Side-chain replacements in a minibinder against a cupin domain-containing protein

The target is a cupin domain-containing protein from Bacteroidota.

Target sequence: MISKKIIYGCEGRGDAGIPYLTRYTLIQRKTWQLCLHVFHRSDHPDFHDHPWNFWTLVLWRGYIERLPGGKSRRIWPGMLLYRPATHAHWVQLHPIYDRNTQDRAKIGKRLGERTAVTLCLMGRRRRVWGFFTEGSWVTWYNYFIKKGCL

Starting binder sequence: QTLEEQIEKAGKKNKKGFKRIVRILERYADDDDEDAQKYIKLLKKAGKSNSKETVKELMKAAKKMN

The two are predicted to dock like this:
Amino acid sequence: MISKKIIYGCEGRGDAGIPYLTRYTLIQRKTWQLCLHVFHRSDHPDFHDHPWNFWTLVLWRGYIERLPGGKSRRIWPGMLLYRPATHAHWVQLHPIYDRNTQDRAKIGKRLGERTAVTLCLMGRRRRVWGFFTEGSWVTWYNYFIKKGCL
Amino acid sequence: QTLEEQIEKAGKKNKKGFKRIVRILERYADDDDEDAQKYIKLLKKAGKSNSKETVKELMKAAKKMN
Repeated sequence: MISKKIIYGCEGRGDAGIPYLTRYTLIQRKTWQLCLHVFHRSDHPDFHDHPWNFWTLVLWRGYIERLPGGKSRRIWPGMLLYRPATHAHWVQLHPIYDRNTQDRAKIGKRLGERTAVTLCLMGRRRRVWGFFTEGSWVTWYNYFIKKGCL
Repeated sequence: QTLEEQIEKAGKKNKKGFKRIVRILERYADDDDEDAQKYIKLLKKAGKSNSKETVKELMKAAKKMN
């Protein structure tokens, strides 16, 4: 049975009630799972790692993968990527700008972000994942309890 | 900083503190994270009682999440 989870934004980020990520779990087994991810907004810019090794197939639009050390990679639709659980990143969606305004002060005004869709094959859970913030690594649960949201 | 510290802090705020943590964890815990899901269930029970035994059970469950 396919399951669906919508993760919403929050007041601290200014997007309460707005979807951040929709996950469709297509197949779930003891040692692996297959999920479809719909990214409605970029990740918060704290790098995170993962609880499993995973493959990602990018189906729609793609994104910018932000990496430690000020590095980034452009991720295109059709790309198939493998990442170990320790891989740290955050996903930045491509911005949507106002390109039709006649007001010169509003040229390039950001209107939103372009939805991206990926198919993700995840292995067994092998570690607790978390965030790199304020010079240290913090588990996902302590991060969200302290921050209150994404 | 640790989950244990957050439980102690929430216990001082009684049911209101536990409800906040439950809301946050339910939002972000992976559905396939069995330890996290079990912990959330225990935390909901603790929100109805602020007993020392309930906090002790939460501490045990918190260690499993690590």

All structures and binding effects described here are computed, not measured.

1. Is the binder replacement I24→S favourable or unfavourable, taking the starting design as the baseline? Prediction: Unfavourable. In helix 2, I24 rests against target F144 and I145. Serine instead touches target L150 and hydrogen-bonds to the C149 backbone, while binder R20 and A36 lose contacts. Reduced hydrophobic packing may contribute, though it need not be the whole explanation.

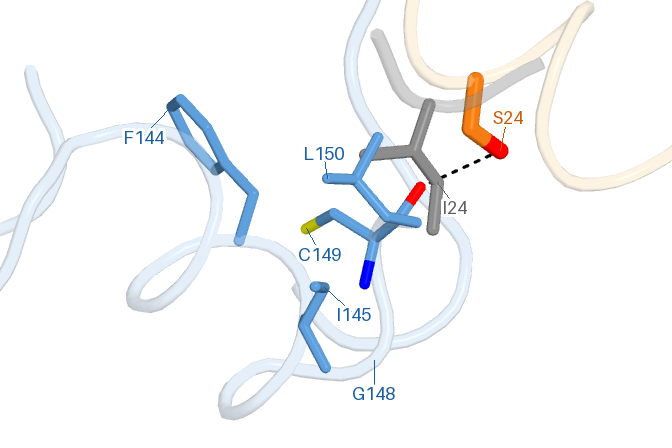
I24→S beside target F144, I145, C149 and L150, with the old side chain gray, the new one orange and target residues blue. Each close-up shows one of several predicted models, with close polar atoms joined by dashes; the text follows the consensus of the predictions, so the two can differ.

2. Does L3→Y weaken binding? Prediction: Yes, it does. At this helix 1 position, both residues lie against target Y141 and make a backbone hydrogen bond to target N142. The contacts do not explain the decline.

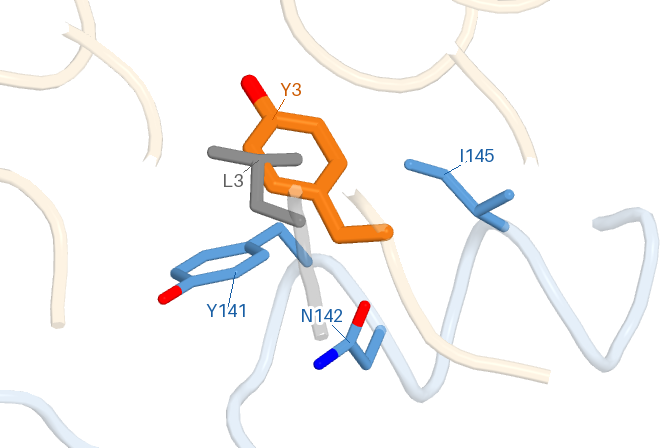
L3→Y with target Y141, N142 and I145.

3. What does M65→L do to binding? Prediction: Nothing notable; binding holds steady. Leucine keeps helix 4 against target Y141 and adds a backbone hydrogen bond to it, so either hydrophobic side chain seems adequate. Candidates that merely tie are not carried forward.

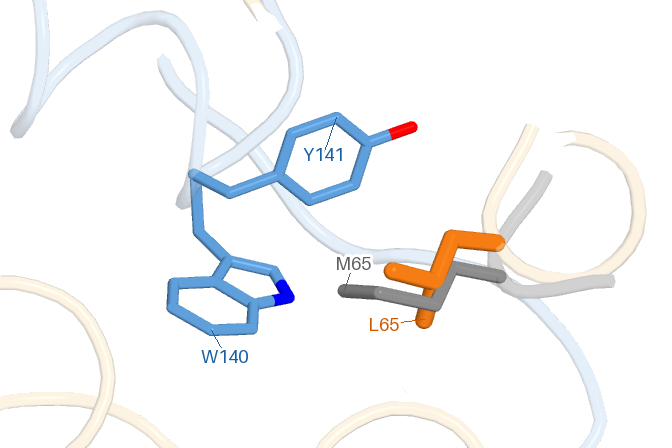
M65→L with target W140 and Y141.

4. Does D30→R improve complementarity with the target? Prediction: No, binding worsens greatly. Binder loop residue D30 forms salt bridges with target R23 and R125. Arginine reaches target W52 but puts a positive charge near R23, and binder D31 and D32 lose their salt bridges too. The charge reversal probably unsettles the whole acidic loop.

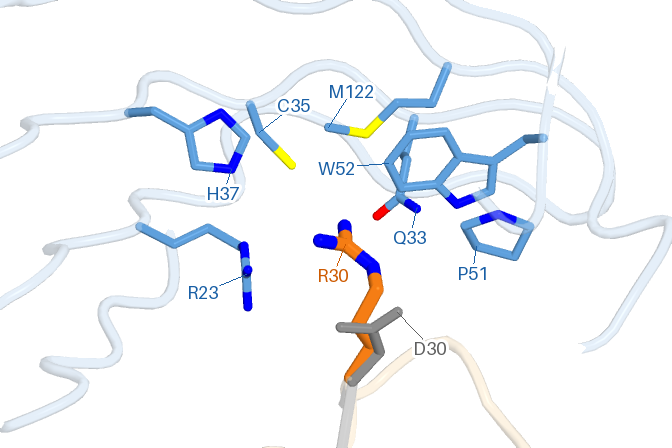
D30→R with target residues including R23, Q33 and W52.

5. Claim: the L25→R candidate binds better than the baseline. Agree or disagree? Prediction: Disagree; it is about equal. In helix 2, L25 sits against target W140 and Y141, whereas arginine hydrogen-bonds to Y141 and meets target L150. New contacts from binder R27, Y28 and M65 may offset those lost by L3, Q6 and R20.

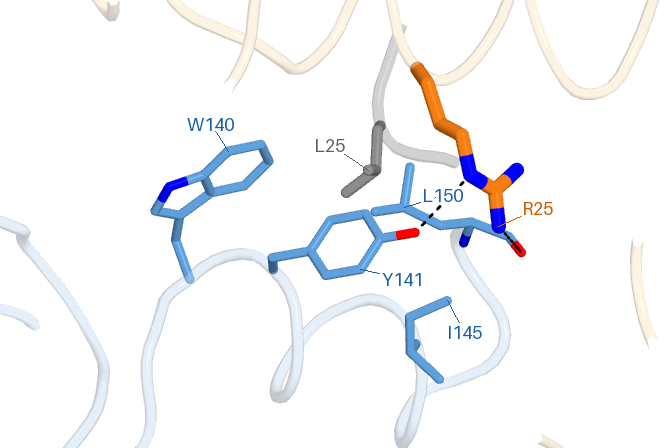
L25→R with target W140, Y141, I145 and L150.

6. Compared with the baseline, does the D33→E candidate have improved binding? Prediction: No, binding declines. Glutamate keeps the salt bridge to target R125 and adds packing and a hydrogen bond with target W140. However, binder D31 loses its salt bridge, and R20 and D32 lose hydrogen bonds. The extra methylene may shift the loop out of register.

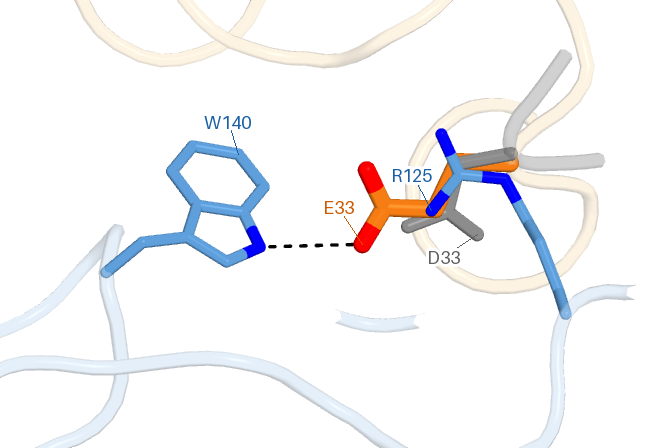
D33→E with target R125 and W140.

7. Is D33→L favourable or unfavourable for binding? Prediction: Strongly unfavourable. Leucine cannot form a salt bridge with target R125, and the binder docks differently, with L33 against target C10, F144 and L150. Together with the glutamate result, this suggests that both charge and length matter here.

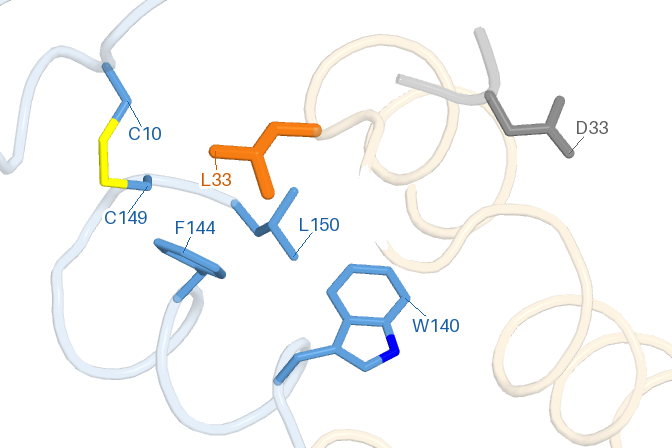
D33→L with target C10, F144 and L150, the old binder overlaid on the new pose.

8. Does Q6→H weaken binding? Prediction: No, binding looks unaffected. Either residue leans from helix 1 onto target I145, and the other contacts stay the same. This contact apparently does not require glutamine's amide.

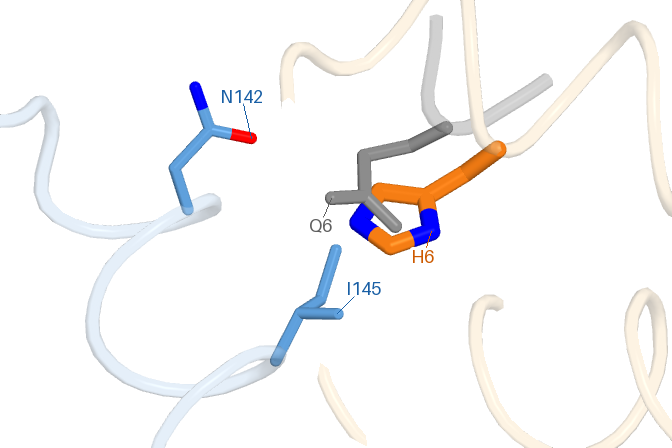
Q6→H with target N142 and I145.

9. What does D32→N do to binding? Prediction: It weakens binding. In the binder loop, D32 hydrogen-bonds to target Q33 and forms a salt bridge with target R125. Asparagine only grazes these residues and target Q28. Since the two side chains are similar in size, the missing charge is the likely cause.

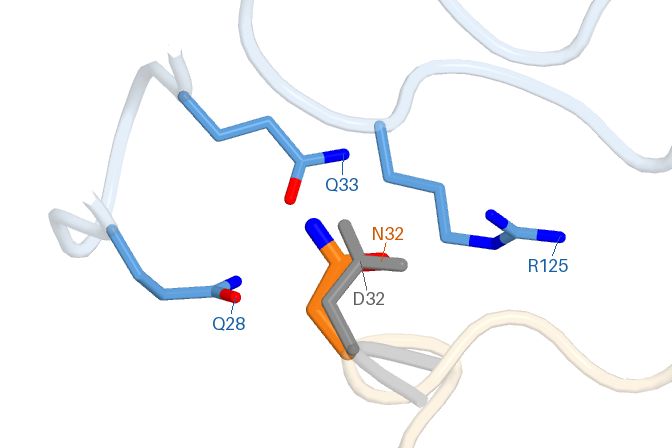
D32→N with target Q28, Q33 and R125.

10. Does I24→D improve complementarity at the interface? Prediction: No, binding is about unchanged. Aspartate gives up the packing against target F144 and I145 and only skims C149 and L150. Binder L25 now reaches target L150, while binder R27 and Y28 engage target Y8. These gains, absent with serine, may compensate.

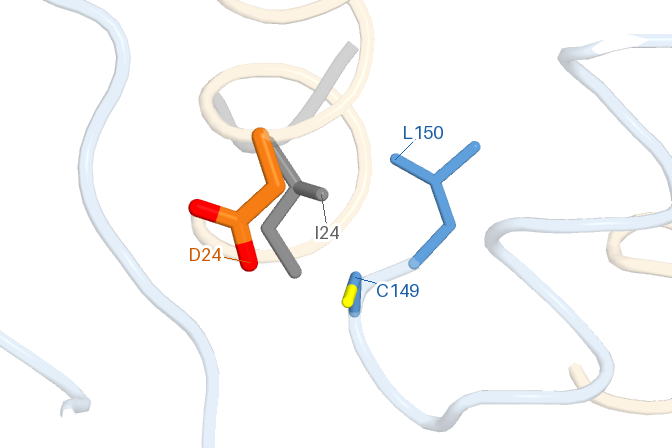
I24→D with target C149 and L150, the old binder overlaid on the new pose.

11. Claim: the T2→Y candidate is a better binder than the baseline. Agree or disagree? Prediction: Disagree; the two are about level. Near the binder's N terminus, threonine scarcely reaches target N142, while tyrosine lies across N142, I145 and K146. Broader contact does not necessarily raise predicted affinity.

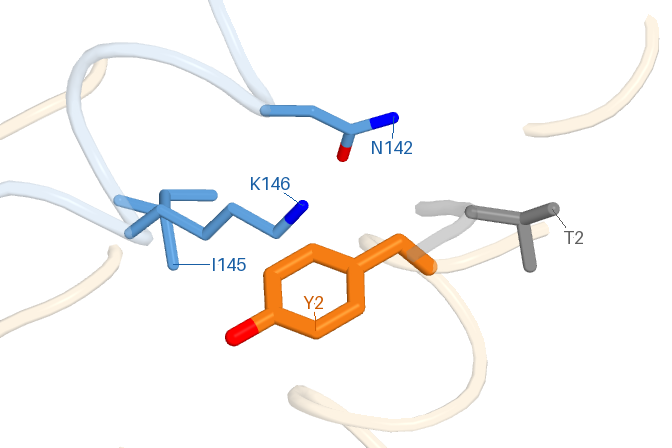
T2→Y with target N142, I145 and K146.

12. Set against the baseline, does the N66→Q candidate bind better? Prediction: Yes, binding improves. The binder's last residue trades a hydrogen bond with target Y141 for packing against it, and binder M65 gains contact with target W140. The longer side chain may let the C terminus settle against this aromatic pair. This candidate becomes the baseline.

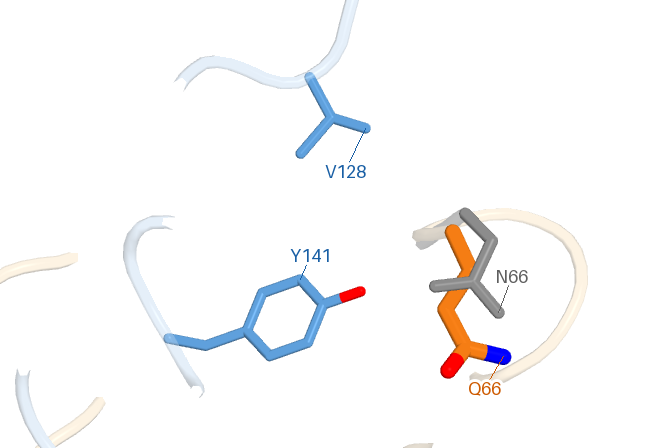
N66→Q with target V128 and Y141.

13. Is D31→G favourable or unfavourable for binding? Prediction: Unfavourable. Binder D31 forms a salt bridge with target K5, whereas glycine makes no lasting contact. Binder Q1 and M65 also lose contacts. Removing the charge probably matters, and glycine may also loosen the loop.

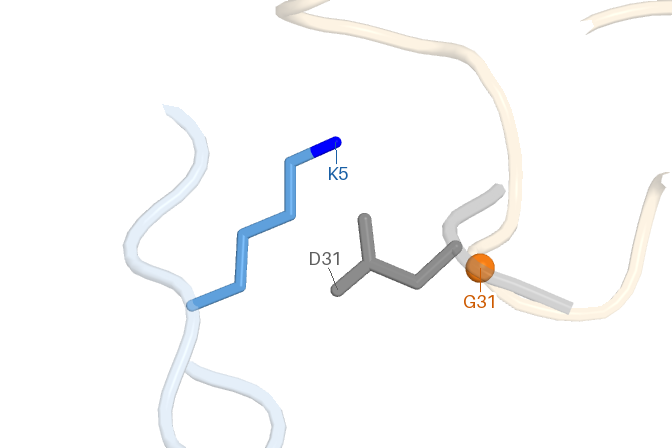
D31→G with target K5.

14. Does R27→S weaken binding? Prediction: Yes, it does. In helix 2, R27 only brushes target K5, G9, C149 and L150. Serine makes a backbone hydrogen bond to K5 and touches L150, but binder D32 loses its packing against target R125. The local contacts do not explain the decline, so the cost may be indirect.

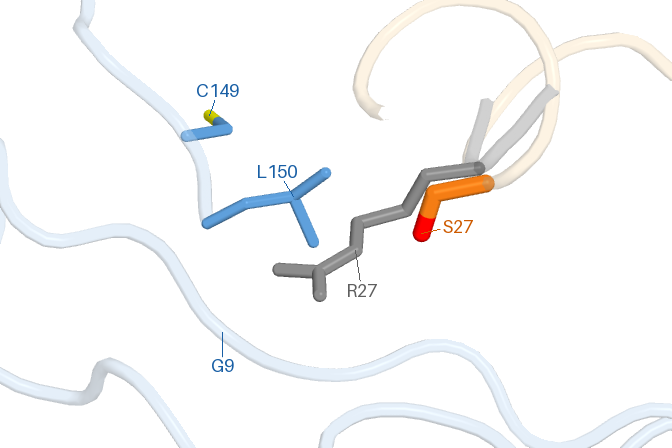
R27→S with target G9, C149 and L150.

15. What does I24→L do to binding? Prediction: It strengthens binding. Leucine retains the contacts with target F144 and I145 and extends to C149 and L150. Binder T2 and L3 gain contacts, although Q1, L25 and Y28 lose some. Branching farther from the backbone seems to let leucine span a hydrophobic patch that isoleucine, serine and aspartate reach only in part. The baseline now carries I24→L/N66→Q.

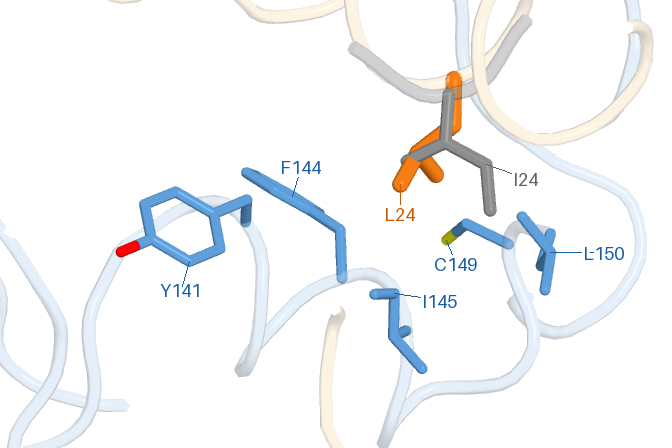
I24→L with target F144, I145, C149 and L150.

16. Does R27→N improve complementarity with the target? Prediction: No, binding is essentially unchanged. Asparagine keeps the backbone hydrogen bond that R27 now makes to target K5, and rests against target I7 and Y8. It also hydrogen-bonds to the Y8 backbone as binder Y28 ceases to, so the changes may cancel.

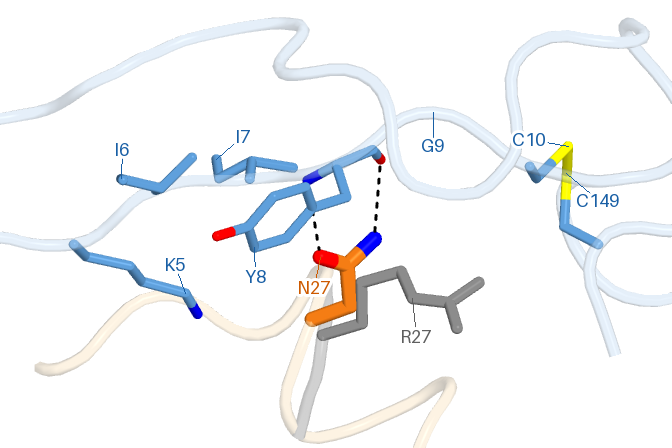
R27→N with target residues including K5, I7 and Y8.

17. Claim: the L25→E candidate outperforms the baseline. Agree or disagree? Prediction: Disagree; it binds far worse. Binder L25 lies against target W140, but with glutamate no reliable bound arrangement emerges, leaving no contacts to interpret. Arginine is tolerated on the earlier baseline, so the trouble may be a carboxylate beside the aromatic ring rather than charge in general.

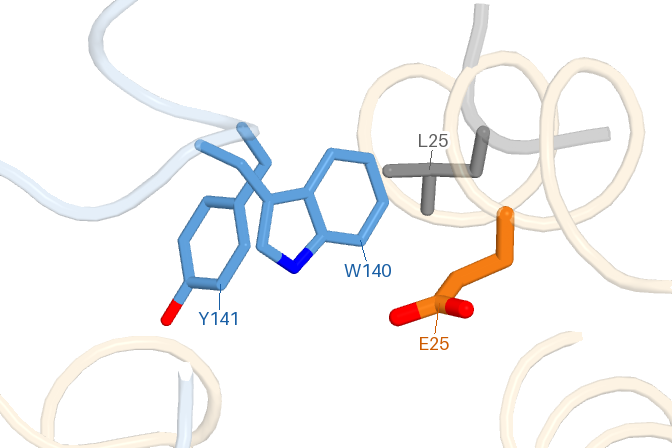
L25→E with target W140 and Y141.

18. Relative to the baseline, does Q6→L improve binding? Prediction: No, binding is on a par. Both residues contact target I145 and L150. Binder R20 and I21 lose contacts with L150, and binder R27 switches its hydrogen bonding from target K5 to C149. As with histidine, position 6 appears permissive.

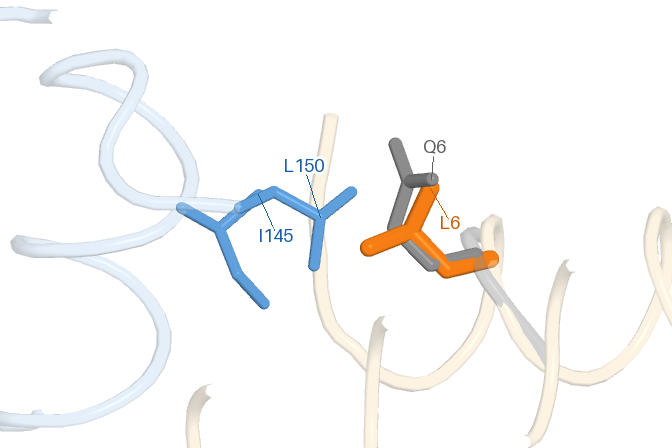
Q6→L with target I145 and L150.

19. Is E26→D favourable or unfavourable for binding? Prediction: Neither; it looks neutral. This helix 2 residue hydrogen-bonds to target K5 through its backbone, which probably explains why a shorter side chain serves. A new salt bridge between binder R27 and target E11 brings no clear predicted gain.

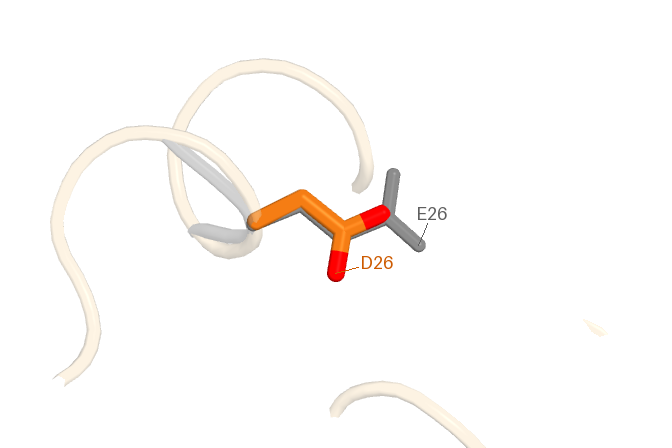
E26→D, with no target residue near enough to be drawn.

The best design overall carries I24→L/N66→Q. It is predicted to bind far better than the start, with a confidently modelled interface.

Final binder sequence: QTLEEQIEKAGKKNKKGFKRIVRLLERYADDDDEDAQKYIKLLKKAGKSNSKETVKELMKAAKKMQ

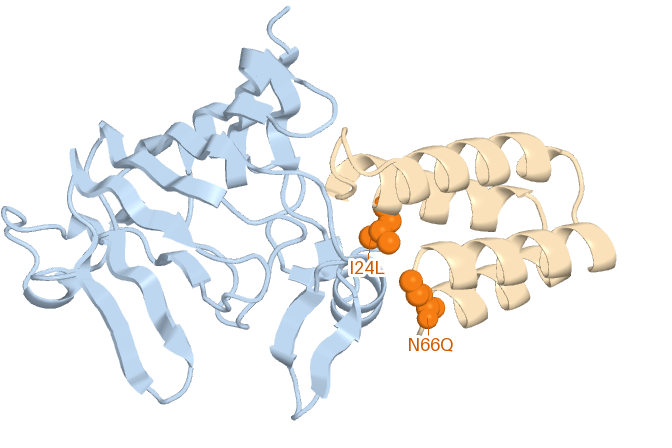
The final complex, with the target pale blue, the binder pale orange and the side chains from I24→L/N66→Q as orange spheres.

The predictions favour a binder that pairs an acidic loop with a hydrophobic helical face. Aspartates at binder positions 30, 32 and 33 gather around target R125, with D30 also reaching target R23. Binder D31 is worth keeping too, although its salt bridge to target K5 is not a steady feature of the final model.

On the helices, the predictions favour leucine at binder position 24, spanning target F144, I145, C149 and L150, and leucine over tyrosine at position 3. Binder L25, Y28 and the adjoining A29 cover target W140, while methionine or leucine at position 65 suits target Y141. Glutamine is preferred to asparagine at position 66, though its direct contact does not persist in the final model. Binder positions 2, 6 and 26 tolerate the replacements tried.

The predictions argue against reversing or removing the loop's charges, lengthening binder D33, and placing glutamate at position 25 or serine at position 27. They also suggest judging each new contact alongside whatever it displaces elsewhere in the interface.